The starting design was a nanobody (VHH) of 112 residues, modelled with all three CDR loops against a minor capsid protein from Bacillaceae, or possibly one domain of it. All structures and binding outcomes described here were predicted by computer, and none was measured.

Target sequence: MVKPIPKNLLIHTVTHEPYEEGGGWDEPESSEPVTIERVLVQPASALRRNSNADRIEAENVLFVDRANSSAFPDIKAKDTVKFDGKSHEVHKVNKQYAFGPKPHHIEVELV

Starting design: EVQLVESGGGLVQAGGSLRLSCVASGITIEDKILAWYRQPPGNERDWVATIIDDLNLYADSVKGRFTVSRDNAKNTLYLQMNSLEPEDTATYYCWDFFEDIWGQGTLVTVSS

A model of the two together, with the target as the first chain:
């Protein structure tokens, strides 16, 4: 997909909470929760093709668009995404590129 | 191979109705995000309608006149167009979000 995900599809809002591996005497990581407006959350079944080779081991997939979503944080595995009052763990992040070195959008597998 | 094939276009008088079809092959449409776009002569493609989950979304210019639907048994997306106006004249395309695939288009001409 070369063009941004159309805004009319980006009907959801989530909160991204970075995973913190531990505490200590050191300064905590400066990762704050981020509310991301204009995203899309879909059931994983909607992304499966007619082939068994395309398997997704998640309940939902979150789409975040670099151009049209309100934020484009560096979401990583083990982070938490809150959606519709429920917390989901990020299982895998698939970065989708067009022509540049930065992702066009990301597809975030949530469990 | 995933393909989308639109049909049902033609010449219709203002105030008339027309139903467009978009037949999919290579995918099942049941859970898919699908949309109708149109390209008026000499203009860019404009969004018309989207079917996503159990929601139907419409551009303001067609809301109340157009209805998007799908028939999973026929693997077909429909666009029912009522109260057609000359400004609805365009080539109509269906689009699949996940595959980023367009059909070839079907021409709708609305005469005054």
């Amino acid at each position: 997909m070369v063009k941004p995900i159309p805004k009319n599809l980006l009907i959801h809002t989530v909160t991204h909470e970075p995973y913190e591996e531990g505490g200590g005497w050191d300064e905590p990581e400066s990762s704050e929760p981020v509310t991301i407006e204009r995203v899309l959350v879909q059931p994983a079944s909607a992304l499966r093709r007619n082939s068994n080779a395309d398997r997704i081991e998640a309940e939902n997939v979150l789409f975040v668009d670099r151009a049209n979503s309100s934020a484009f944080p560096d979401i990583k595995a083990k982070d938490t995404v809150k959606f519709d009052g429920k917390s989901h763990e990020v299982h895998k992040v698939n970065k989708q590129y067009a022509f540049g070195p930065k992702p066009h959008h990301i597809e975030v597998e949530l469990v | 191979e995933v393909q989308l094939v639109e049909s049902g276009g033609g010449l219709v008088q203002a105030g008339g109705s027309l139903r467009l079809s978009c037949v999919a092959s290579g995918i099942t449409i049941e859970d898919k995000i699908l949309a109708w776009y149109r390209q008026p002569p000499g203009n860019e493609r404009d969004w018309v309608a989207t079917i996503i989950d159990d929601l139907n979304l419409y551009a303001d210019s067609v809301k109340g006149r157009f209805t998007v639907s799908r028939d999973n048994a026929k693997n077909t997306l429909y666009l029912q167009m009522n109260s057609l106006e000359p400004e609805d004249t365009a080539t109509y395309y269906c689009w699949d979000f996940f595959e980023d695939i367009w059909g070839q288009g079907t021409l709708v001409t609305v005469s005054s």

Residues are numbered sequentially along each chain, not by an antibody scheme. In the binder's CDR3, Trp95, Phe97 and Phe98 covered a largely hydrophobic surface formed by target Met1, Ile5, Pro6, Leu9, Leu40, Ala46, Leu47 and Phe63, while binder Glu99 made a salt bridge with target Arg49. In CDR2, Thr50 and Asp53 hydrogen bonded to target Asn8 and Gln42, respectively. CDR1 touched target Leu9, Gln42, Ala46 and Asn50. Each new design was made by replacing binder residues in the template, meaning the best design so far.

Leu55Ile changed a CDR2 leucine that only grazed target Ile11. The design underperformed in silico and could not be placed reliably on the target. So faint a contact did not explain the loss, though branching nearer the backbone may have disturbed the loop.

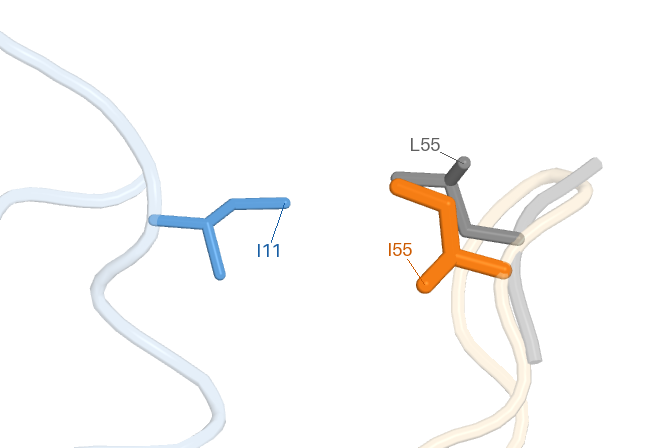
Leu55Ile beside target Ile11, with the old side chain in gray, the new one in orange and the target's residues in blue. Each close-up shows one of several predicted models, with close polar atoms joined by dashes; the text goes by what most predictions agree on, which may be fewer bonds.

Asp53Thr replaced the CDR2 aspartate that hydrogen bonded to target Gln42. This was computed to be unfavorable, and no dependable pose emerged. Threonine's hydroxyl probably could not stand in for a carboxylate that reached farther toward the glutamine amide.

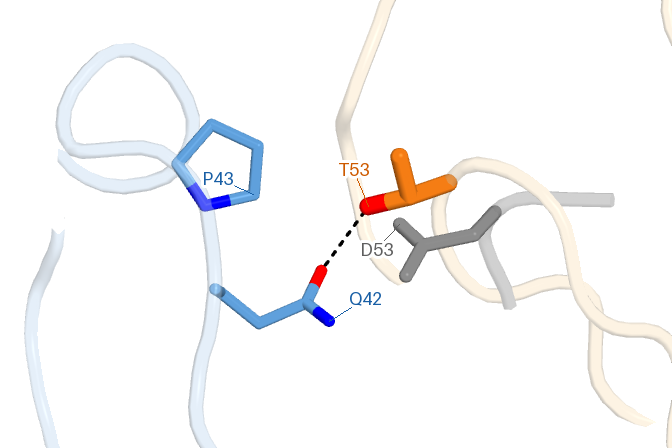
Asp53Thr with target Gln42 and Pro43.

Thr28Tyr put an aromatic ring in CDR1, where threonine had brushed target Asn50. It outperformed the starting design in silico and became the template. The tyrosine made no persistent target contact in this model; elsewhere, binder Leu57 met target Asn8 and binder Thr50 lost touch with target Leu9. These shifts offered no clear explanation for the gain.

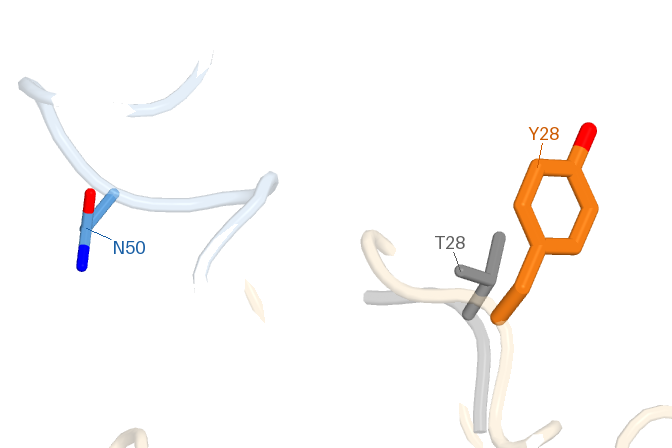
Thr28Tyr near target Asn50.

Ile52Phe enlarged a CDR2 side chain that rested against target Leu9 and Ile11. The replacement was computed to be strongly unfavorable, leaving the binder's placement uncertain. Both side chains are hydrophobic, so the likely problem was shape, with a rigid ring fitting poorly where isoleucine had nestled.

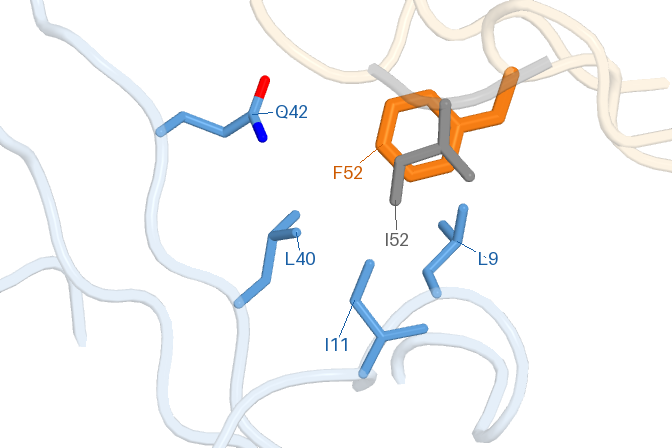
Ile52Phe among target Leu9, Ile11, Leu40 and Gln42.

Asp31Ala/Asp100Tyr removed two carboxylates, the first lightly touching target Gln42 and Ala46, the second lying against target Met1. In silico, the pair underperformed by a wide margin and gave no trustworthy pose. Lost charge or added bulk could have been responsible, and the two replacements could not be judged separately.

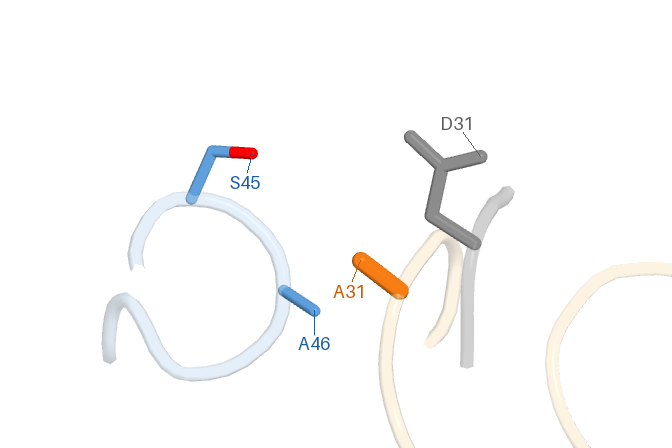
Asp31Ala with target Ser45 and Ala46.

Ile27Gln/Asp53Tyr altered a CDR1 isoleucine that leaned on target Arg49 and the aspartate bonded to target Gln42. The result was computed to be highly unfavorable, with no well-defined complex. Losing the aspartate's hydrogen bond was a plausible cause, as with Asp53Thr, but the glutamine may have contributed too.

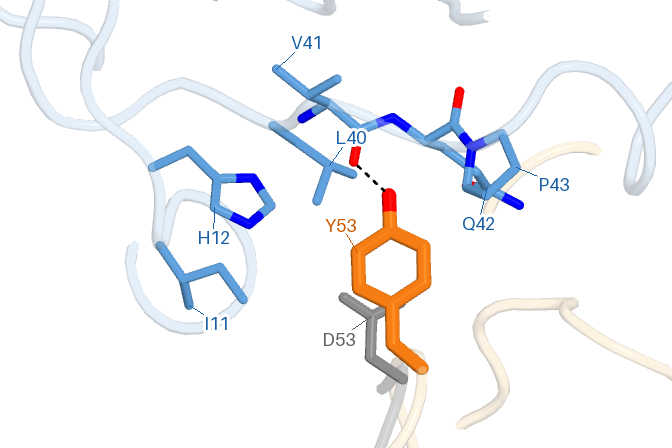
Asp53Tyr with surrounding target residues, including Ile11, His12, Leu40 and Gln42.

Ile33Val/Phe98Tyr shortened a CDR1 residue touching target Leu9, Leu40 and Gln42, and added a hydroxyl to the CDR3 ring against target Gln42, Ala46, Leu47 and Phe63. The design outperformed the template in silico, and both replacements were carried forward. Val33 retained only target Leu9, while Tyr98 lay on target Leu47 and Phe63 and hydrogen bonded to target Glu107. Binder Asp31 gained a hydrogen bond to target Ser45, and binder Thr50 and Ile52 reached target Leu9 and Leu40, respectively, although binder Leu57 left target Asn8. The added polar contacts may have helped, but this design alone could not apportion the credit.

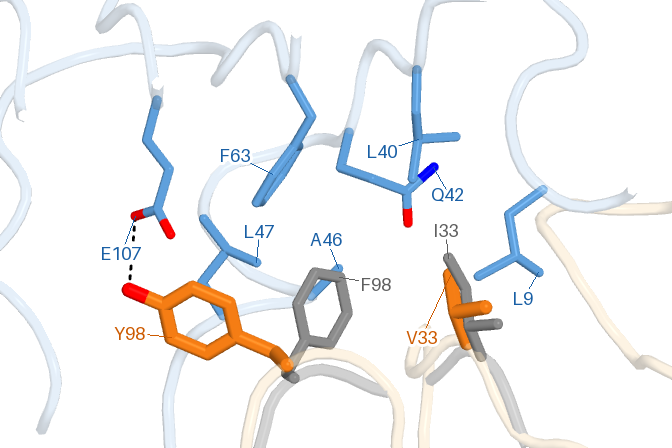
Ile33Val/Phe98Tyr with target Leu9, Leu40, Gln42, Ala46, Leu47, Phe63 and Glu107.

Tyr98Phe, with Val33 left in place, removed the hydroxyl bonded to target Glu107 from the ring lying on target Leu47 and Phe63. The reversion underperformed in silico. Phenylalanine resumed its earlier contacts without the hydrogen bond, binder Trp95 and Asp100 lost target Met1, and CDR2 contacts shifted. This isolated a predicted benefit of the hydroxyl, which perhaps helped position CDR3 by offering a donor to the nearby glutamate.

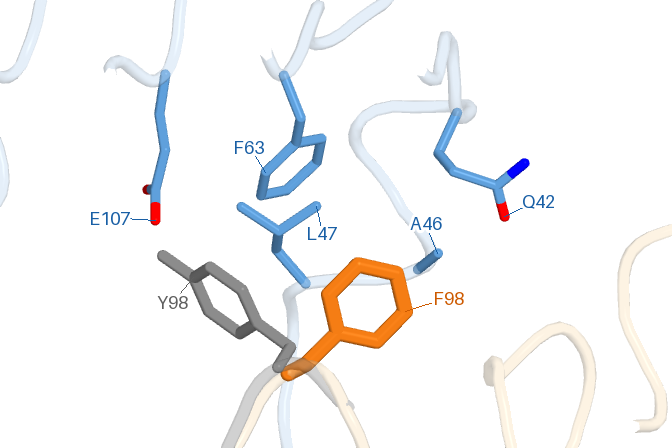
Tyr98Phe with target Gln42, Ala46, Leu47, Phe63 and Glu107.

Ile27Phe/Tyr98Val enlarged the residue against target Arg49 and shrank the one touching target Leu47, Phe63 and Glu107. The combination was computed to be unfavorable. Phe27 still met the arginine, but Val98 reached only target Leu47, and binder Asp31 and Thr50 also lost contacts. Valine was probably too short to do the ring's job, though a cost from Phe27 could not be excluded.

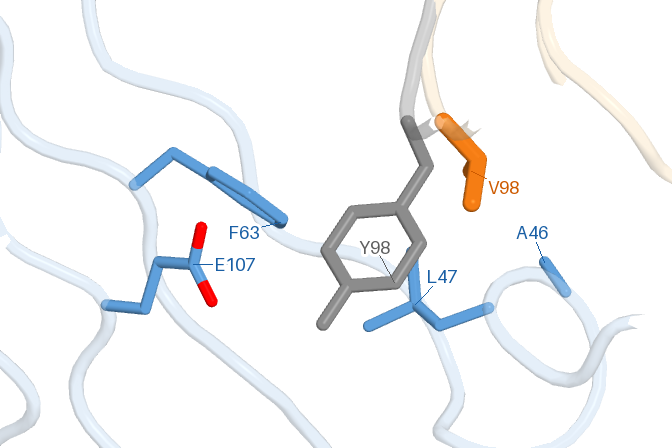
Tyr98Val with target Ala46, Leu47, Phe63 and Glu107.

Ile52Phe was next made in the current template, where the isoleucine touched target Leu40 as well as Leu9 and Ile11. It underperformed severely in silico, again without a reliable pose. The same result in two backgrounds suggested that this hydrophobic patch had little room for a ring.

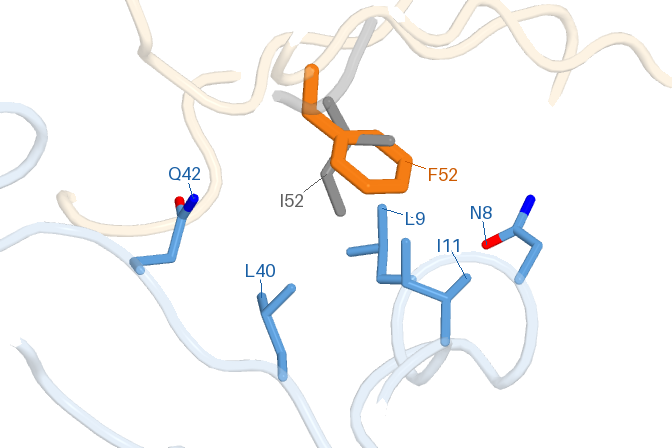
Ile52Phe with target Asn8, Leu9, Ile11, Leu40 and Gln42.

Val33Ile/Trp95Tyr restored isoleucine beside target Leu9 and replaced the tryptophan spanning target Met1, Pro6 and Leu9. This design was computed to be much less favorable than the template. The binder adopted a different pose, with Ile33 on target Ile5 and Leu9 and Tyr95 only skimming target Asn8. Since isoleucine had been compatible with the original pose, loss of the broad indole was the likelier cause, although it was not tested alone.

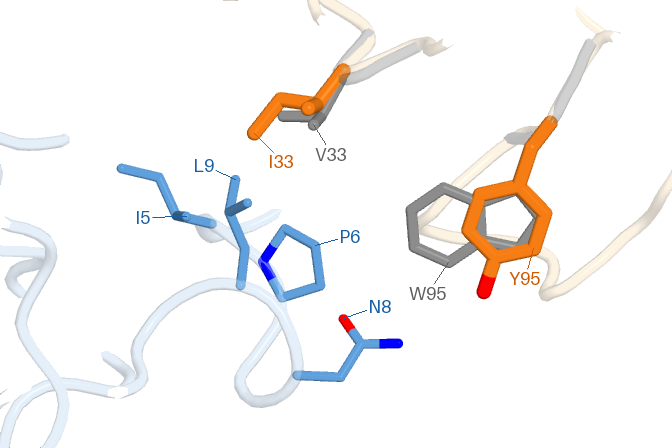
Val33Ile/Trp95Tyr with target Ile5, Pro6, Asn8 and Leu9, the old binder laid onto the new pose.

Asp31Gly removed the side chain from a CDR1 residue that hydrogen bonded to target Ser45 and rested on target Ala46. The replacement was computed to be favorable and joined the template. Gly31 had only faint contact with target Gln42 and Ala46, while binder Asp100 gained a hydrogen bond to the backbone of target Met1. Glycine may have let the loop settle more comfortably, or spared the cost of stripping water from a carboxylate.

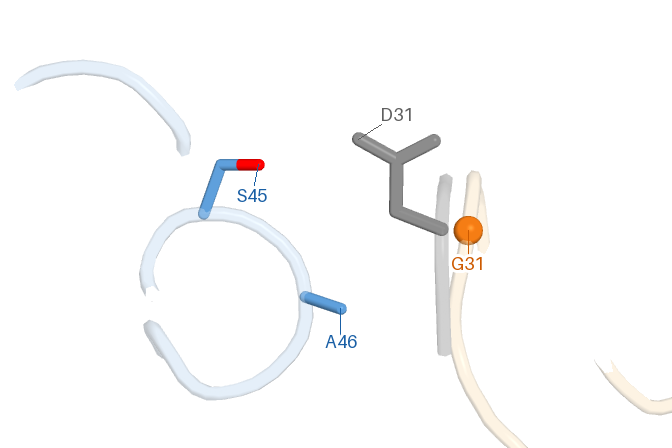
Asp31Gly beside target Ser45 and Ala46.

Thr50Phe replaced the threonine that hydrogen bonded to target Asn8 and touched target Leu9. The design underperformed in silico. The ring contacted target Pro6, Asn8 and Leu9, but the threonine's hydrogen bond was gone, as was that between binder Asp53 and target Gln42. Extra hydrophobic contact apparently did not repay the polar losses.

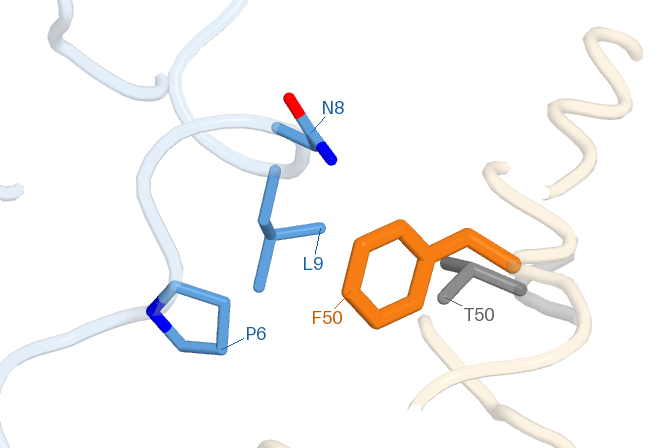
Thr50Phe with target Pro6, Asn8 and Leu9.

Tyr28Phe took the hydroxyl from a residue that, in this template, lay against target Asn50 and shared a backbone-to-backbone hydrogen bond with target Arg49. Computed performance was essentially unchanged, and the template kept tyrosine. Phenylalanine preserved both interactions, suggesting that the hydroxyl was dispensable here.

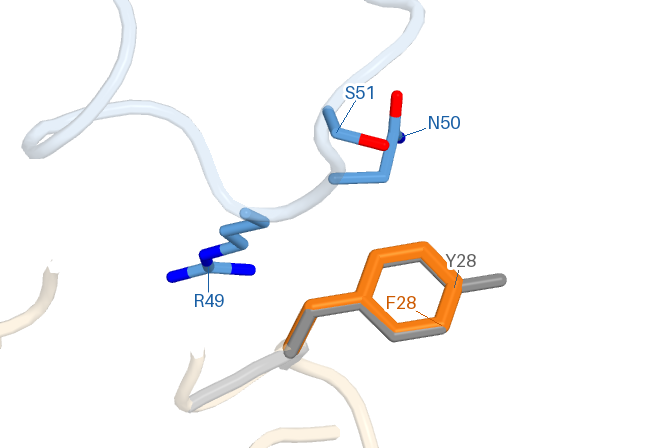
Tyr28Phe with target Arg49, Asn50 and Ser51.

Tyr28Ser put a small polar side chain at the same site against target Arg49 and Asn50. It greatly underperformed the template in silico. Serine held no lasting target contact, binder Val2 lost target Arg49, and binder Lys32 lost its hydrogen bond to the backbone of target Arg48. Taken with the threonine and phenylalanine results, this implied that an aromatic ring helped seat CDR1 along the target loop.

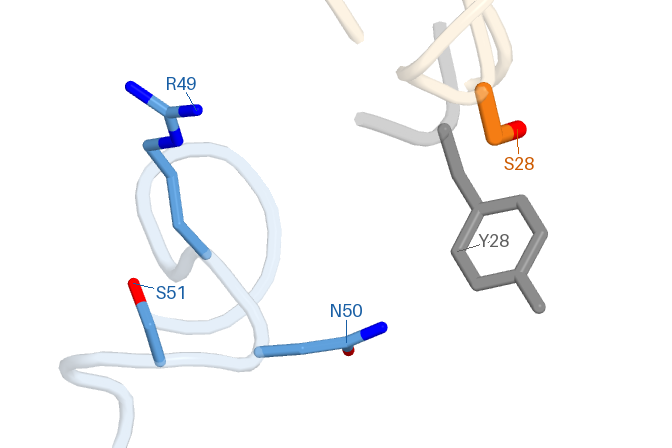
Tyr28Ser with target Arg49, Asn50 and Ser51.

Lys32Arg/Tyr98Leu changed the lysine that touched target Ala46 and bonded to the backbone of target Arg48, along with the tyrosine on target Leu47 and Phe63. Together they were computed to be very unfavorable. Leu98 kept those hydrophobic partners, but Arg32 merely grazed target Ala46, Leu47 and Arg48. Binder Val2 also left target Arg49, and binder Thr50 lost its bond to target Asn8. The wider guanidinium may have fitted poorly in place of lysine's amine, though the missing ring could also have mattered.

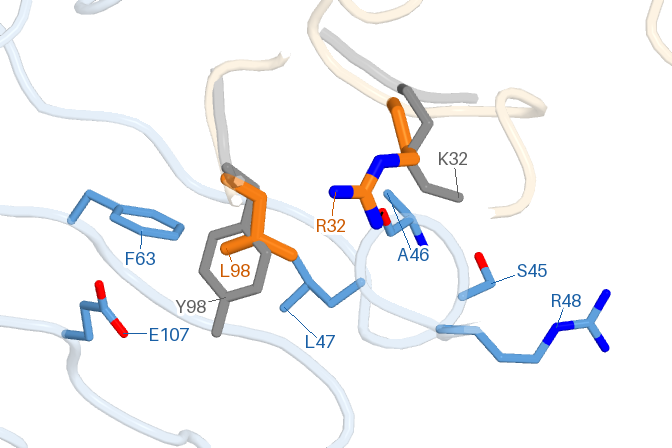
Lys32Arg/Tyr98Leu with target Ser45, Ala46, Leu47, Arg48, Phe63 and Glu107.

Glu99Val replaced the glutamate that lay along target Arg49 and formed a salt bridge with it. The design underperformed heavily in silico and had no convincing placement. A short, neutral valine cannot pair with arginine's positive charge, which likely accounted for the drop.

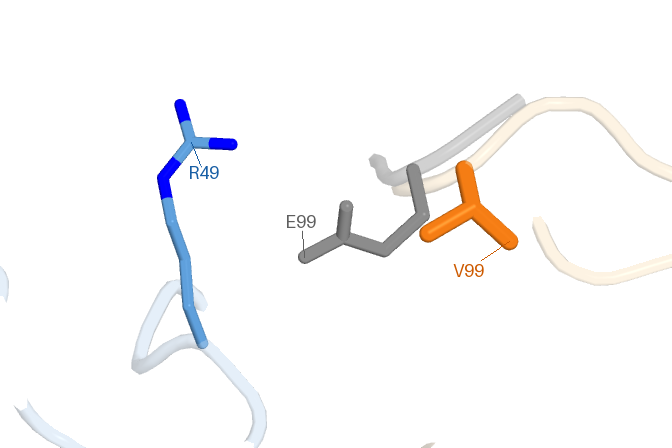
Glu99Val beside target Arg49.

Phe97Val shrank the CDR3 residue surrounded by target Met1, Ile5, Leu9, Leu40 and Phe63. The computed effect was large and unfavorable, and the pose became uncertain. Valine, although hydrophobic, presumably left much of this pocket unfilled.

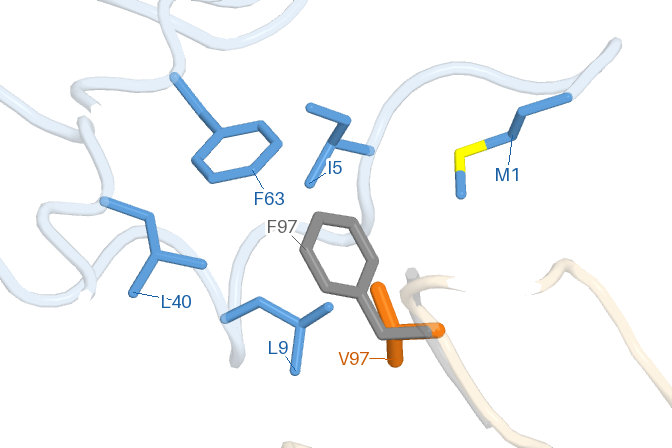
Phe97Val laid onto the earlier design's pose, with target Met1, Ile5, Leu9, Leu40 and Phe63.

Ile27Leu moved the branch point of the side chain against target Arg49. It performed on a par with the template in silico, so isoleucine stayed. Leucine made the same contact, suggesting that the arginine's long side chain accepted either aliphatic shape.

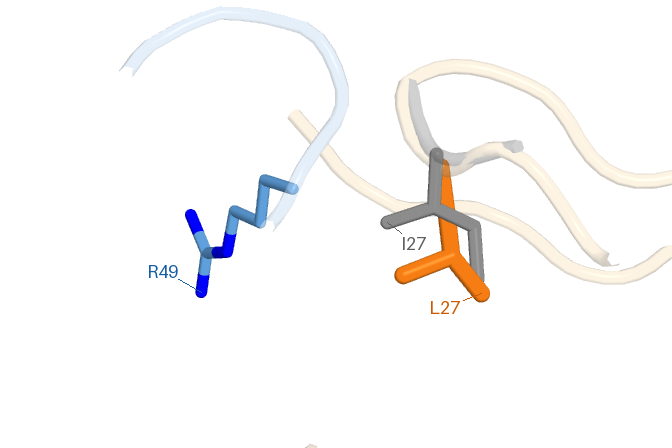
Ile27Leu beside target Arg49.

The best design overall carried Thr28Tyr/Asp31Gly/Ile33Val/Phe98Tyr. It far outperformed the starting design in silico, and its interface was predicted with confidence.

Final design: EVQLVESGGGLVQAGGSLRLSCVASGIYIEGKVLAWYRQPPGNERDWVATIIDDLNLYADSVKGRFTVSRDNAKNTLYLQMNSLEPEDTATYYCWDFYEDIWGQGTLVTVSS

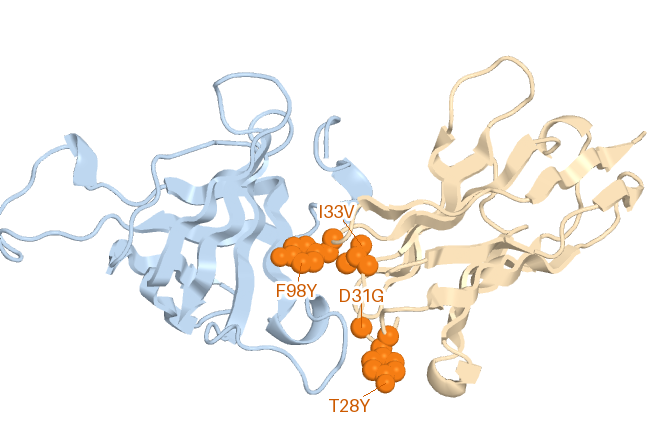
The whole final complex, with the target in pale blue, the binder in pale orange and the side chains that differ from the start as orange spheres.

Against this target, the predictions favored an aromatic CDR3 over the hydrophobic surface: Phe97 in the pocket around target Ile5, Leu9 and Leu40, probably Trp95 across target Met1 and Pro6, and Tyr98 on target Leu47 and Phe63. Tyrosine was preferred to phenylalanine there, although its hydrogen bond to target Glu107 did not persist in the final model. Around this core they favored matched polar partners, namely binder Glu99 with target Arg49, binder Asp53 with target Gln42 and binder Thr50 with target Asn8. Binder Lys32 and Asp100 bonded to the target backbone, but were replaced only in pairs with other residues, so their individual worth remained uncertain, as did that of Val33.

In CDR1, the predictions favored an aromatic ring at position 28 and glycine over aspartate at 31, and accepted isoleucine or leucine at 27. In CDR2, they favored keeping Ile52 and Leu55. The changes they weighed against were phenylalanine at binder positions 50 or 52, small side chains in place of the rings at 28 and 97, and removal of the carboxylates at 53 and 99.